A phenylalanine on a loop is the landmark of this site, offering its ring to side chains from neighbouring helices of a 90-residue minibinder. The target is a Bet v I/Major latex protein domain-containing protein from Citrus. Every structure and outcome here is computed, and none comes from an assay.

Target sequence: MGVSSSAQELKSAIAPLRMFKALILDANNILPNLLPQFIKSLDRVLDAGGAGSVEQINFAEGSEYKYAKHKHQIDEVDEKNLMCKYAMIEGDALIDSLSKQLMRSNFEAAGDGGCICKTTINYHTYRQL

Starting binder: MSELTYEELLELFNKGNAPGVEWEEIIAAFQAEFERAFKEEREENEEDEEEEEKRYRRMKSFYGLRAIAFLAMSRLARLDGEDIDELLER

Structure prediction before any mutation:
Amino acid sequence: MGVSSSAQELKSAIAPLRMFKALILDANNILPNLLPQFIKSLDRVLDAGGAGSVEQINFAEGSEYKYAKHKHQIDEVDEKNLMCKYAMIEGDALIDSLSKQLMRSNFEAAGDGGCICKTTINYHTYRQL
Amino acid sequence: MSELTYEELLELFNKGNAPGVEWEEIIAAFQAEFERAFKEEREENEEDEEEEEKRYRRMKSFYGLRAIAFLAMSRLARLDGEDIDELLER
């Protein structure tokens, strides 16, 4: 089994709590309006009221990803620390059904009123590429 | 130039500079990186046509989803708090 990781940091002028609310808590209302060329809808196909929920991204009709399958599971939502863990559990980006793409997003103060958004992606697979 | 690289794009956004980069440039940079990486892996591995097609779809989806996530962050960085409030109010 192989594990690899990557990390990204992005700075935004929007306060950390607002970014967390928009991108994590209300993504289903926000993302289709932000990226209508790519995201048609984000449907909660299993609603567990937070952790355990499963969401499906439906891609826009005109996008290259129209037929792509993508489901992710919310593994942890920590509103006190503005952190979310989630995993892709179905999708063309997975090598096979036993592979997982694990993601963690954190939202921290930038010191000027804005946010430093950190995302870590870990790939878990039986084959390492 | 139309050759803003994937790494240059990541550095621009990670430094918190307001993205003067157009939507199409972000998409093009991620597409170019996908094509570069896909070609390099082919040269290092022996695959039949079915394995190659599966890897193509997997890698294209990987870079595409990252581009979409990056675009979401870029768009939010351009909005102010009043715009976010309007979106959150339904």

The landmark is target Phe38, met by binder Trp23 and Ile27 from helix 2 and by Ile68 and Leu71 from helix 3. Helix 3 also reaches target Phe59, His70 and Asp92, while helix 4 lies against target Ile14, Arg18 and Ile30. All replacements are in the binder, and each mutant is compared with the parent, the best design so far.

## Arg75Tyr

Judged against the parent, Arg75Tyr is predicted to confer little change in binding. Arginine, in helix 3, lies against target Leu34 and hydrogen-bonds to its backbone. Tyrosine gives up that bond but touches both Leu34 and Leu35, so added nonpolar contact may offset the loss. The parent stays.

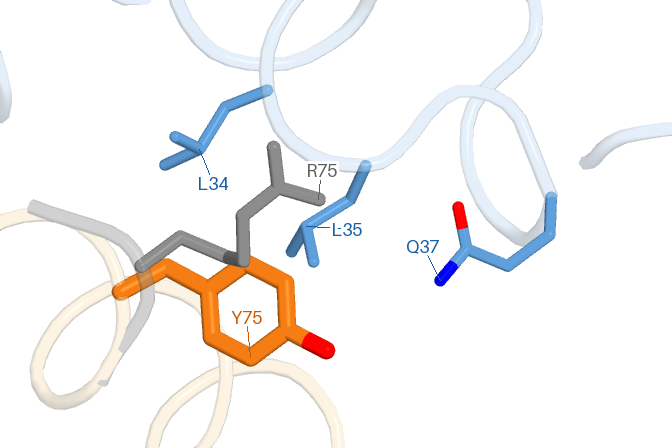
Arg75Tyr beside target Leu34, Leu35 and Gln37, with the old side chain gray, the new one orange and target residues blue. Dashes in these pictures mark polar contacts in a single prediction; the discussion ignores those that don't recur across predictions.

## Ile68Leu

All told, the Ile68Leu mutant is modelled to bind about as well as the parent. Isoleucine sits among the rings of target Phe38, Phe59 and Tyr65. Leucine loses Tyr65 but keeps both phenylalanines, which suggests that this aromatic cluster accepts either branching pattern. Isoleucine is retained.

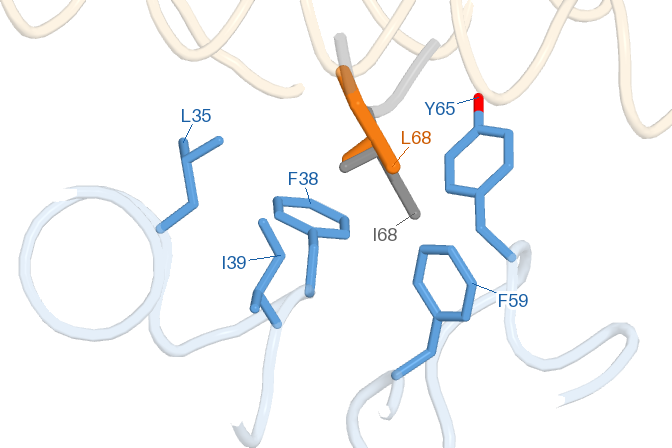
Ile68Leu among target Phe38, Ile39, Phe59 and Tyr65.

## Gly64Leu/Leu79Gln

The Gly64Leu/Leu79Gln mutant is expected to bind about equally well. Glycine in helix 3 only grazes target Tyr65, whereas leucine reaches Phe38, Phe59 and Tyr65. Loop position 79 is marginal with either side chain, lying near target Leu34. The extra packing brings no net gain in this pairing, and neither replacement is kept.

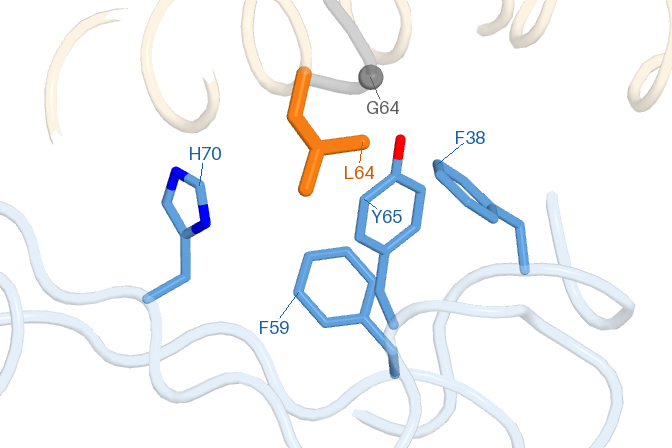
Gly64Leu near target Phe38, Phe59, Tyr65 and His70.

## Ile84Ala

Against the parent, Ile84Ala is predicted to weaken binding. Isoleucine in helix 4 rests on target Ile14, pairing two branched hydrocarbon side chains. A methyl group is probably too short to do the same, although the mutant cannot be placed reliably enough to show this. Isoleucine stays.

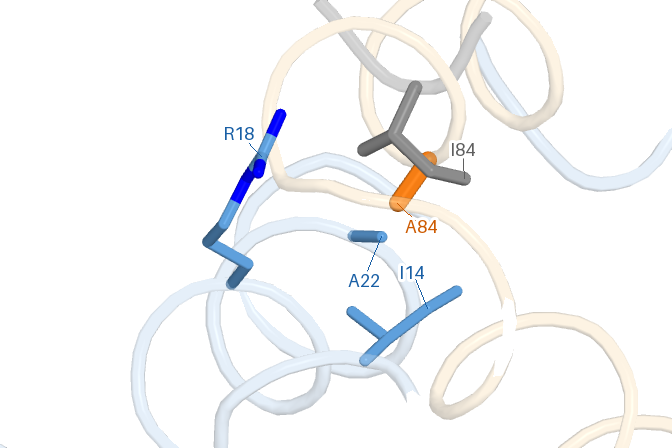
Ile84Ala laid onto the parent's pose, with target Ile14, Arg18 and Ala22.

## Trp23Tyr

Overall, the Trp23Tyr mutant shows much the same computed binding. Tyrosine covers target Leu35, Gln37 and Phe38 just as tryptophan does, so the smaller ring seems sufficient. The bond from binder Arg75 to the target Leu34 backbone disappears without evident cost. The parent is unchanged.

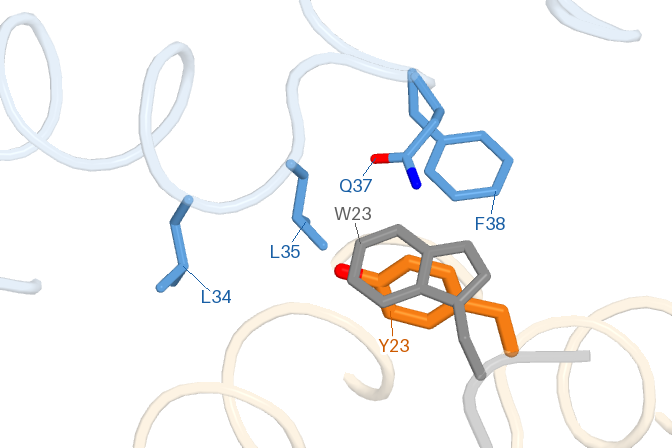
Trp23Tyr against target Leu35, Gln37 and Phe38.

## Arg75Lys

The Arg75Lys mutant is expected to bind better, and it becomes the parent. Like arginine, lysine lays its hydrocarbon stem on target Leu34 and hydrogen-bonds to that residue's backbone. The differences lie elsewhere: binder Tyr6 gains a hydrogen bond to target Gln8, binder Ala77 meets target Ser12, and binder Trp23 leaves target Phe38. The slimmer side chain may let the binder settle differently, but its own contacts do not explain the gain.

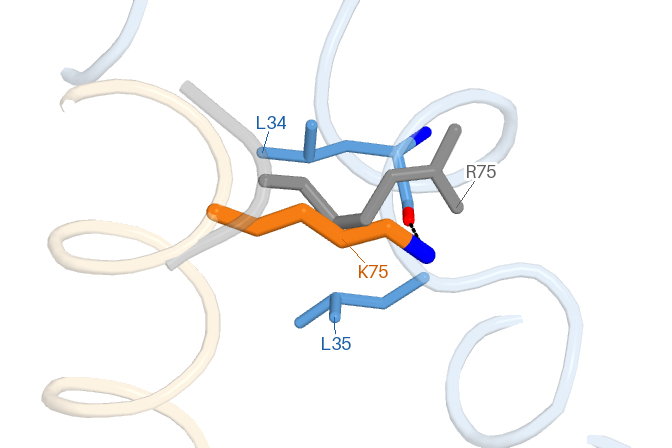
Arg75Lys beside target Leu34 and Leu35.

## Arg66Leu

Judged against the new parent, Arg66Leu confers greatly diminished binding in the prediction. This arginine hydrogen-bonds to target Ser6 and touches Gln8 and Ile121, while its backbone also bonds to Gln8. Leucine has neither the reach nor the polar tip, a plausible cause of the loss, though no dependable structure emerges for the mutant. Arginine is retained.

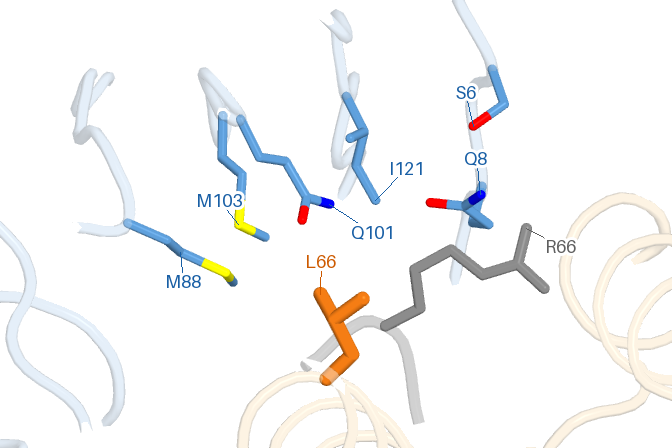
Arg66Leu with target Ser6, Gln8 and Ile121.

## Arg58Tyr

All told, the Arg58Tyr mutant is modelled to bind more weakly. Arginine in helix 3 contacts target Ala93 and Tyr123 and hydrogen-bonds to the latter. Tyrosine instead meets target Ile95 and Gln101 and bonds to the His124 backbone, while binder Arg57 loses target Ile95. A rigid, neutral ring apparently suits this region near target Asp92 less well than a flexible cation, and it is not kept.

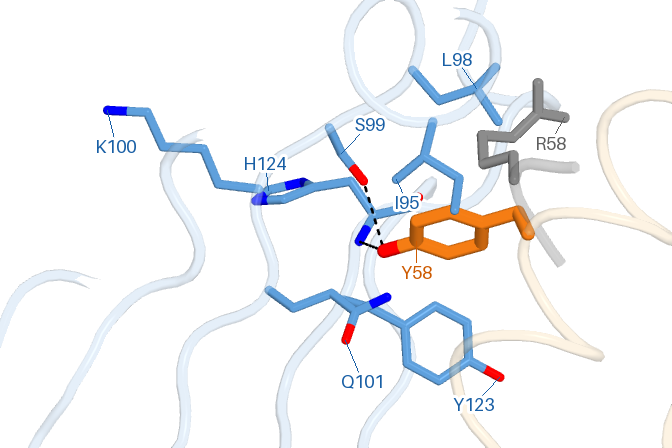
Arg58Tyr among target Ile95, Gln101, Tyr123 and His124.

## Leu87Glu

The Leu87Glu mutant is expected to bind far worse. Leucine in helix 4 lies on target Ile30, whereas glutamate only brushes Ile30 and Asn33. Farther off, the salt bridge from binder Arg57 to target Asp92 is lost. A carboxylate is costly to strip of water and is probably a poor partner for this nonpolar spot. Leucine stays.

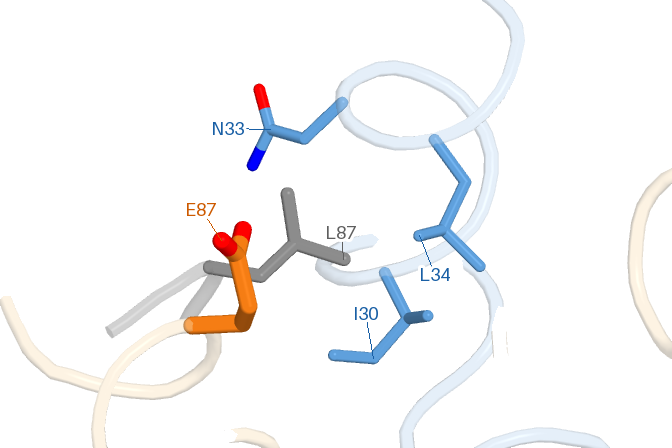
Leu87Glu beside target Ile30, Asn33 and Leu34.

## Leu65Asp

Relative to the parent, Leu65Asp is predicted to diminish binding. Leucine in helix 3 presses against His70, on a target strand. Aspartate hydrogen-bonds to that histidine, but the binder shifts and its Arg57 loses packing with target Asp92 and Ile95. The new bond seemingly fails to repay the cost of placing a charge here, and the parent stands.

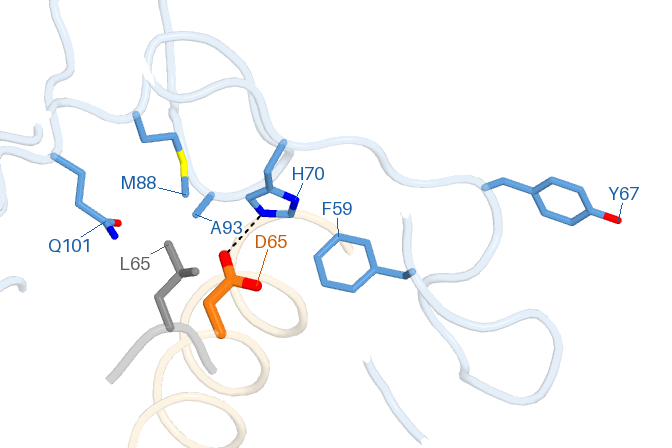
Leu65Asp with target Phe59, His70 and Met88.

## Leu4Ile

On balance, the Leu4Ile mutant is computed to bind more strongly, and it becomes the parent. Position 4 lies in a loop near the binder's amino terminus, and neither isomer makes lasting contact with the target. The interface therefore offers no explanation for the gain.

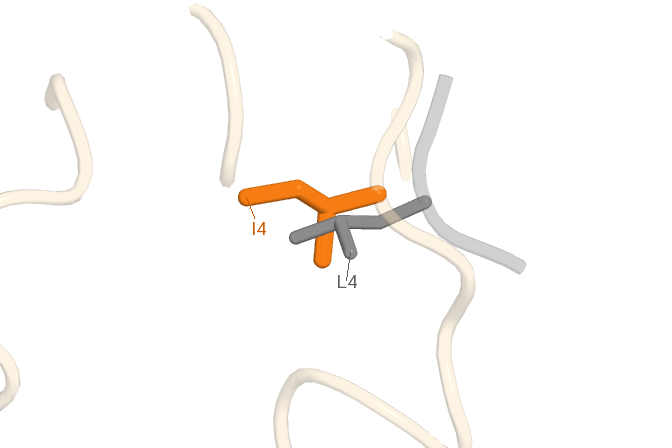
Leu4Ile, with no target residue close enough to be drawn.

## Ser61Ala/Met73Phe

The Ser61Ala/Met73Phe mutant is expected to bind better, and both helix 3 replacements are carried forward. Alanine keeps serine's contact with target Asp92 and Ala93 but gives up hydrogen bonds to His70 and the Ala93 backbone. Methionine touches target Leu10, Leu23 and Cys117, whereas phenylalanine spreads over Leu10, Lys11, Ser12 and Met19.

Binder Asn14 also gains a hydrogen bond to the target Glu9 backbone, and binder Leu65 reaches target Phe59. The flat ring may fit well between the target's strand and helix, but neither replacement is tested alone, so the credit belongs to the pair.

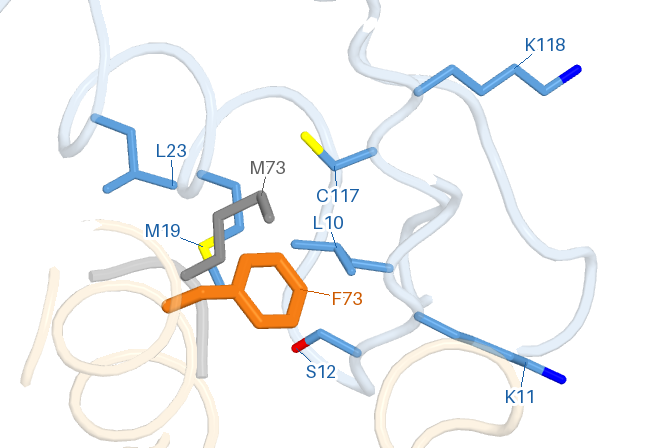
Met73Phe among target Leu10, Lys11, Ser12, Met19, Leu23 and Cys117.

## Gln31Thr

Judged against this parent, Gln31Thr confers much weaker predicted binding. Neither residue has a persistent target contact from its place in helix 2, and small rearrangements elsewhere do not account for so large a loss. Threonine branches at its beta carbon and favors helices less than glutamine, so the binder's own structure may suffer. Glutamine stays.

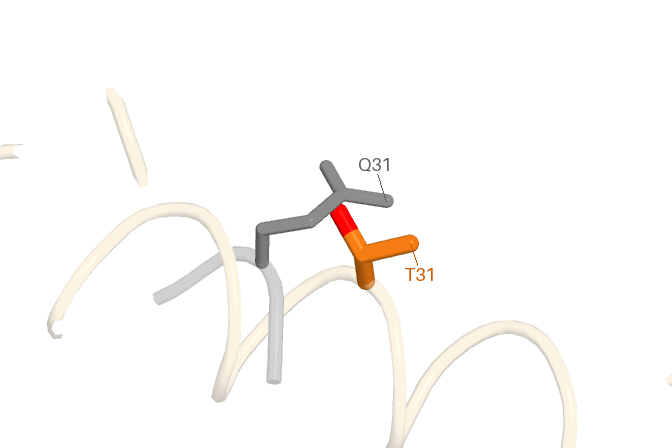
Gln31Thr, with no target residue within drawing range.

## Leu10Asn/Leu76Val

All told, the Leu10Asn/Leu76Val mutant is modelled to bind far more weakly. Binder position 10, in helix 1, only skims target Gln8 before and after, yet nearby binder Phe13 and Asn14 lose hydrogen bonds to the backbone of target Lys11 and Glu9. Binder Leu76 lies among target Met19, Ala22, Leu23 and Leu34, and the shorter valine keeps only Met19 and Leu23. Either replacement could be responsible, and neither is kept.

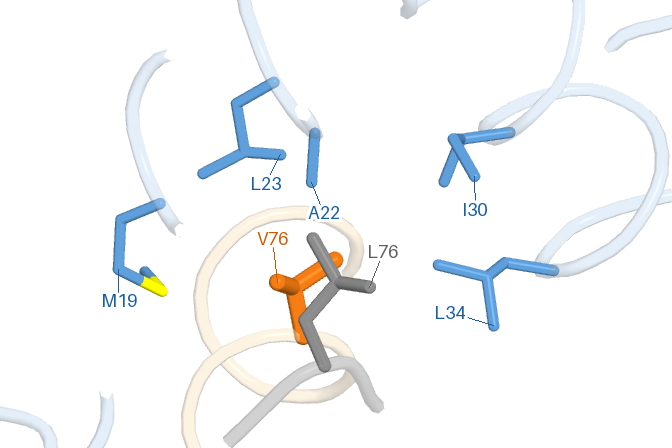
Leu76Val with target Met19, Ala22, Leu23 and Leu34.

## Leu10Asn

The Leu10Asn mutant is expected to bind far worse on its own. Asparagine makes no stable target contact, and the same bonds from binder Phe13 and Asn14 vanish. Although leucine hardly meets the target, it may hold helix 1 in position to pair with the target's strand. Leucine stays. Since this replacement suffices for a large loss, the preceding mutant says little about valine at 76.

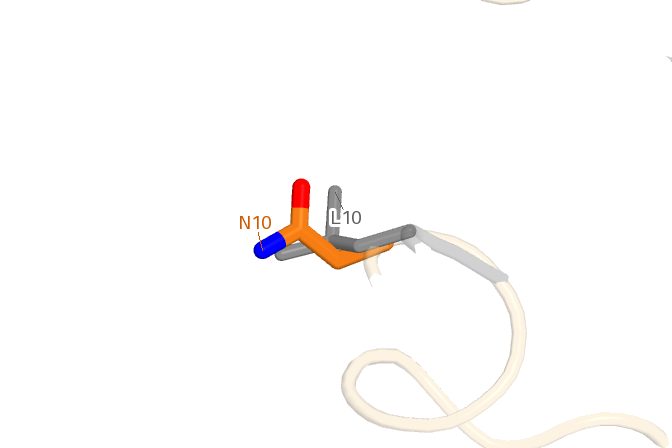
Leu10Asn with the old binder laid onto the new pose and no target residue close enough to be drawn.

## Leu65Asp/Ala77Gly

Against the parent, Leu65Asp/Ala77Gly is predicted to reduce binding sharply. Binder Leu65 now contacts target Phe59 and His70. Aspartate leaves Phe59, touches His70 and Met88, and hydrogen-bonds to His72. The binder shifts, and its Arg57 trades target Asp92 for Glu90.

Position 77 only grazes target Ile14 with either residue, but glycine may loosen helix 3. Its share is uncertain, since aspartate alone is already unfavorable in an earlier parent. Neither replacement is kept.

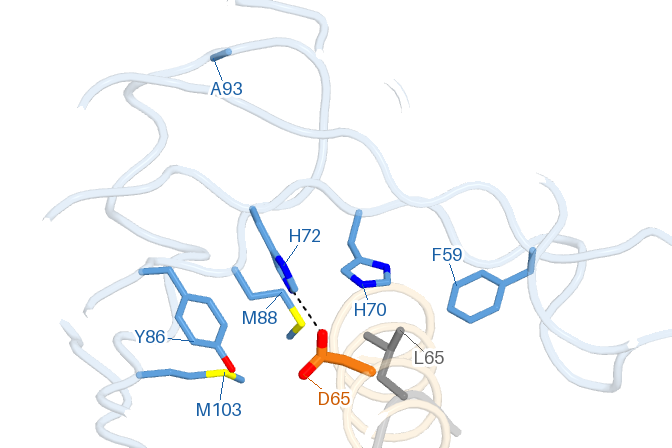
Leu65Asp among target Phe59, His70, His72 and Met88.

## Leu10Asn/Gly81Ala

Overall, the Leu10Asn/Gly81Ala mutant shows far weaker computed binding. The backbone of binder Gly81, in helix 4, hydrogen-bonds to target Arg18, whereas alanine merely brushes Arg18 and Ile14. Binder Asn10 is again out of contact, and the helix 1 bonds to target Glu9 and Lys11 are again lost. Because Leu10Asn is so damaging alone, the cost of alanine cannot be judged. The parent stands.

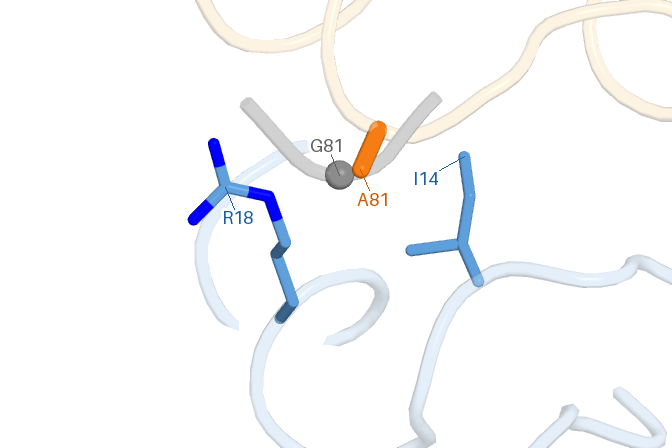
Gly81Ala beside target Ile14 and Arg18.

## Lys54Ala/Ala72Leu

The Lys54Ala/Ala72Leu mutant is expected to bind worse, and it adopts a different pose. Lysine in helix 3 lies along target Ile95 and Asp96, contacts that alanine loses. Binder Ala72 lightly touches target Leu23, Leu31, Leu34 and Leu35, and leucine manages only glancing contact with the last two. Lost reach at 54 or crowding at 72 could be the cause, and neither replacement is kept.

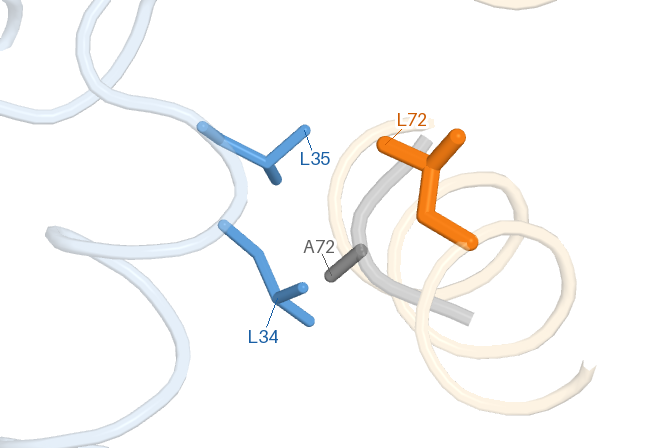
Ala72Leu near target Leu34 and Leu35, with the old binder laid onto the new pose.

## Arg57Lys/Ala67His

Judged against the parent, Arg57Lys/Ala67His is predicted to confer greatly diminished binding. Arginine forms a salt bridge with target Asp92 and rests on Ile95, while binder Ala67 scarcely reaches target Tyr65. Lysine keeps the charge but lacks the forked guanidinium group, and histidine adds bulk. With no trustworthy pose for the mutant, either explanation remains conjecture. The parent is retained.

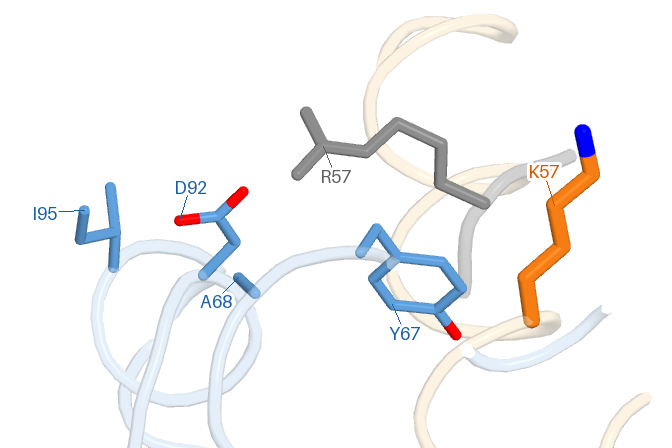
Arg57Lys with target Asp92 and Ile95.

## What the target asks of a binder

The best design is Leu4Ile/Ser61Ala/Met73Phe/Arg75Lys. It is predicted to bind far better than the starting design, and its interface is modelled with confidence.

Final binder: MSEITYEELLELFNKGNAPGVEWEEIIAAFQAEFERAFKEEREENEEDEEEEEKRYRRMKAFYGLRAIAFLAFSKLARLDGEDIDELLER

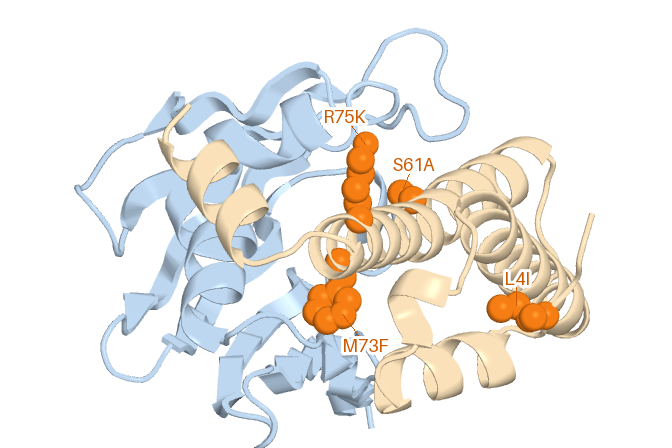
The whole final complex, with the target pale blue, the binder pale orange and side chains that differ from the start shown as orange spheres.

The predictions favor a largely nonpolar face on helices 3 and 4. Binder Leu65 covers target Phe59 and His70, isoleucine or leucine at 68 meets the aromatic cluster around target Phe38, and binder Ile84 rests on target Ile14. Binder Phe73, spanning target Leu10 to Ser12 and Met19, is favored together with Ala61. Binder Leu71, Leu76 and Leu88 extend this face, though none is tested alone. In helix 2, either tryptophan or tyrosine serves at 23.

Around that face, the models favor long, positively charged side chains: arginine at 58 and 66, and lysine at 75 against target Leu34. The final model also holds salt bridges from binder Arg57 to target Asp92 and from binder Asp85 to target Arg18, along with helix 1 hydrogen bonds to the backbone of target Glu9 and Lys11.

The predictions argue against acidic side chains at binder positions 65 and 87, shortening Ile84 to alanine, and trading arginine for tyrosine at 58 or leucine at 66. They also favor isoleucine at 4 and keeping binder Leu10 and Gln31, so a position that hardly touches the target should not be assumed free to change.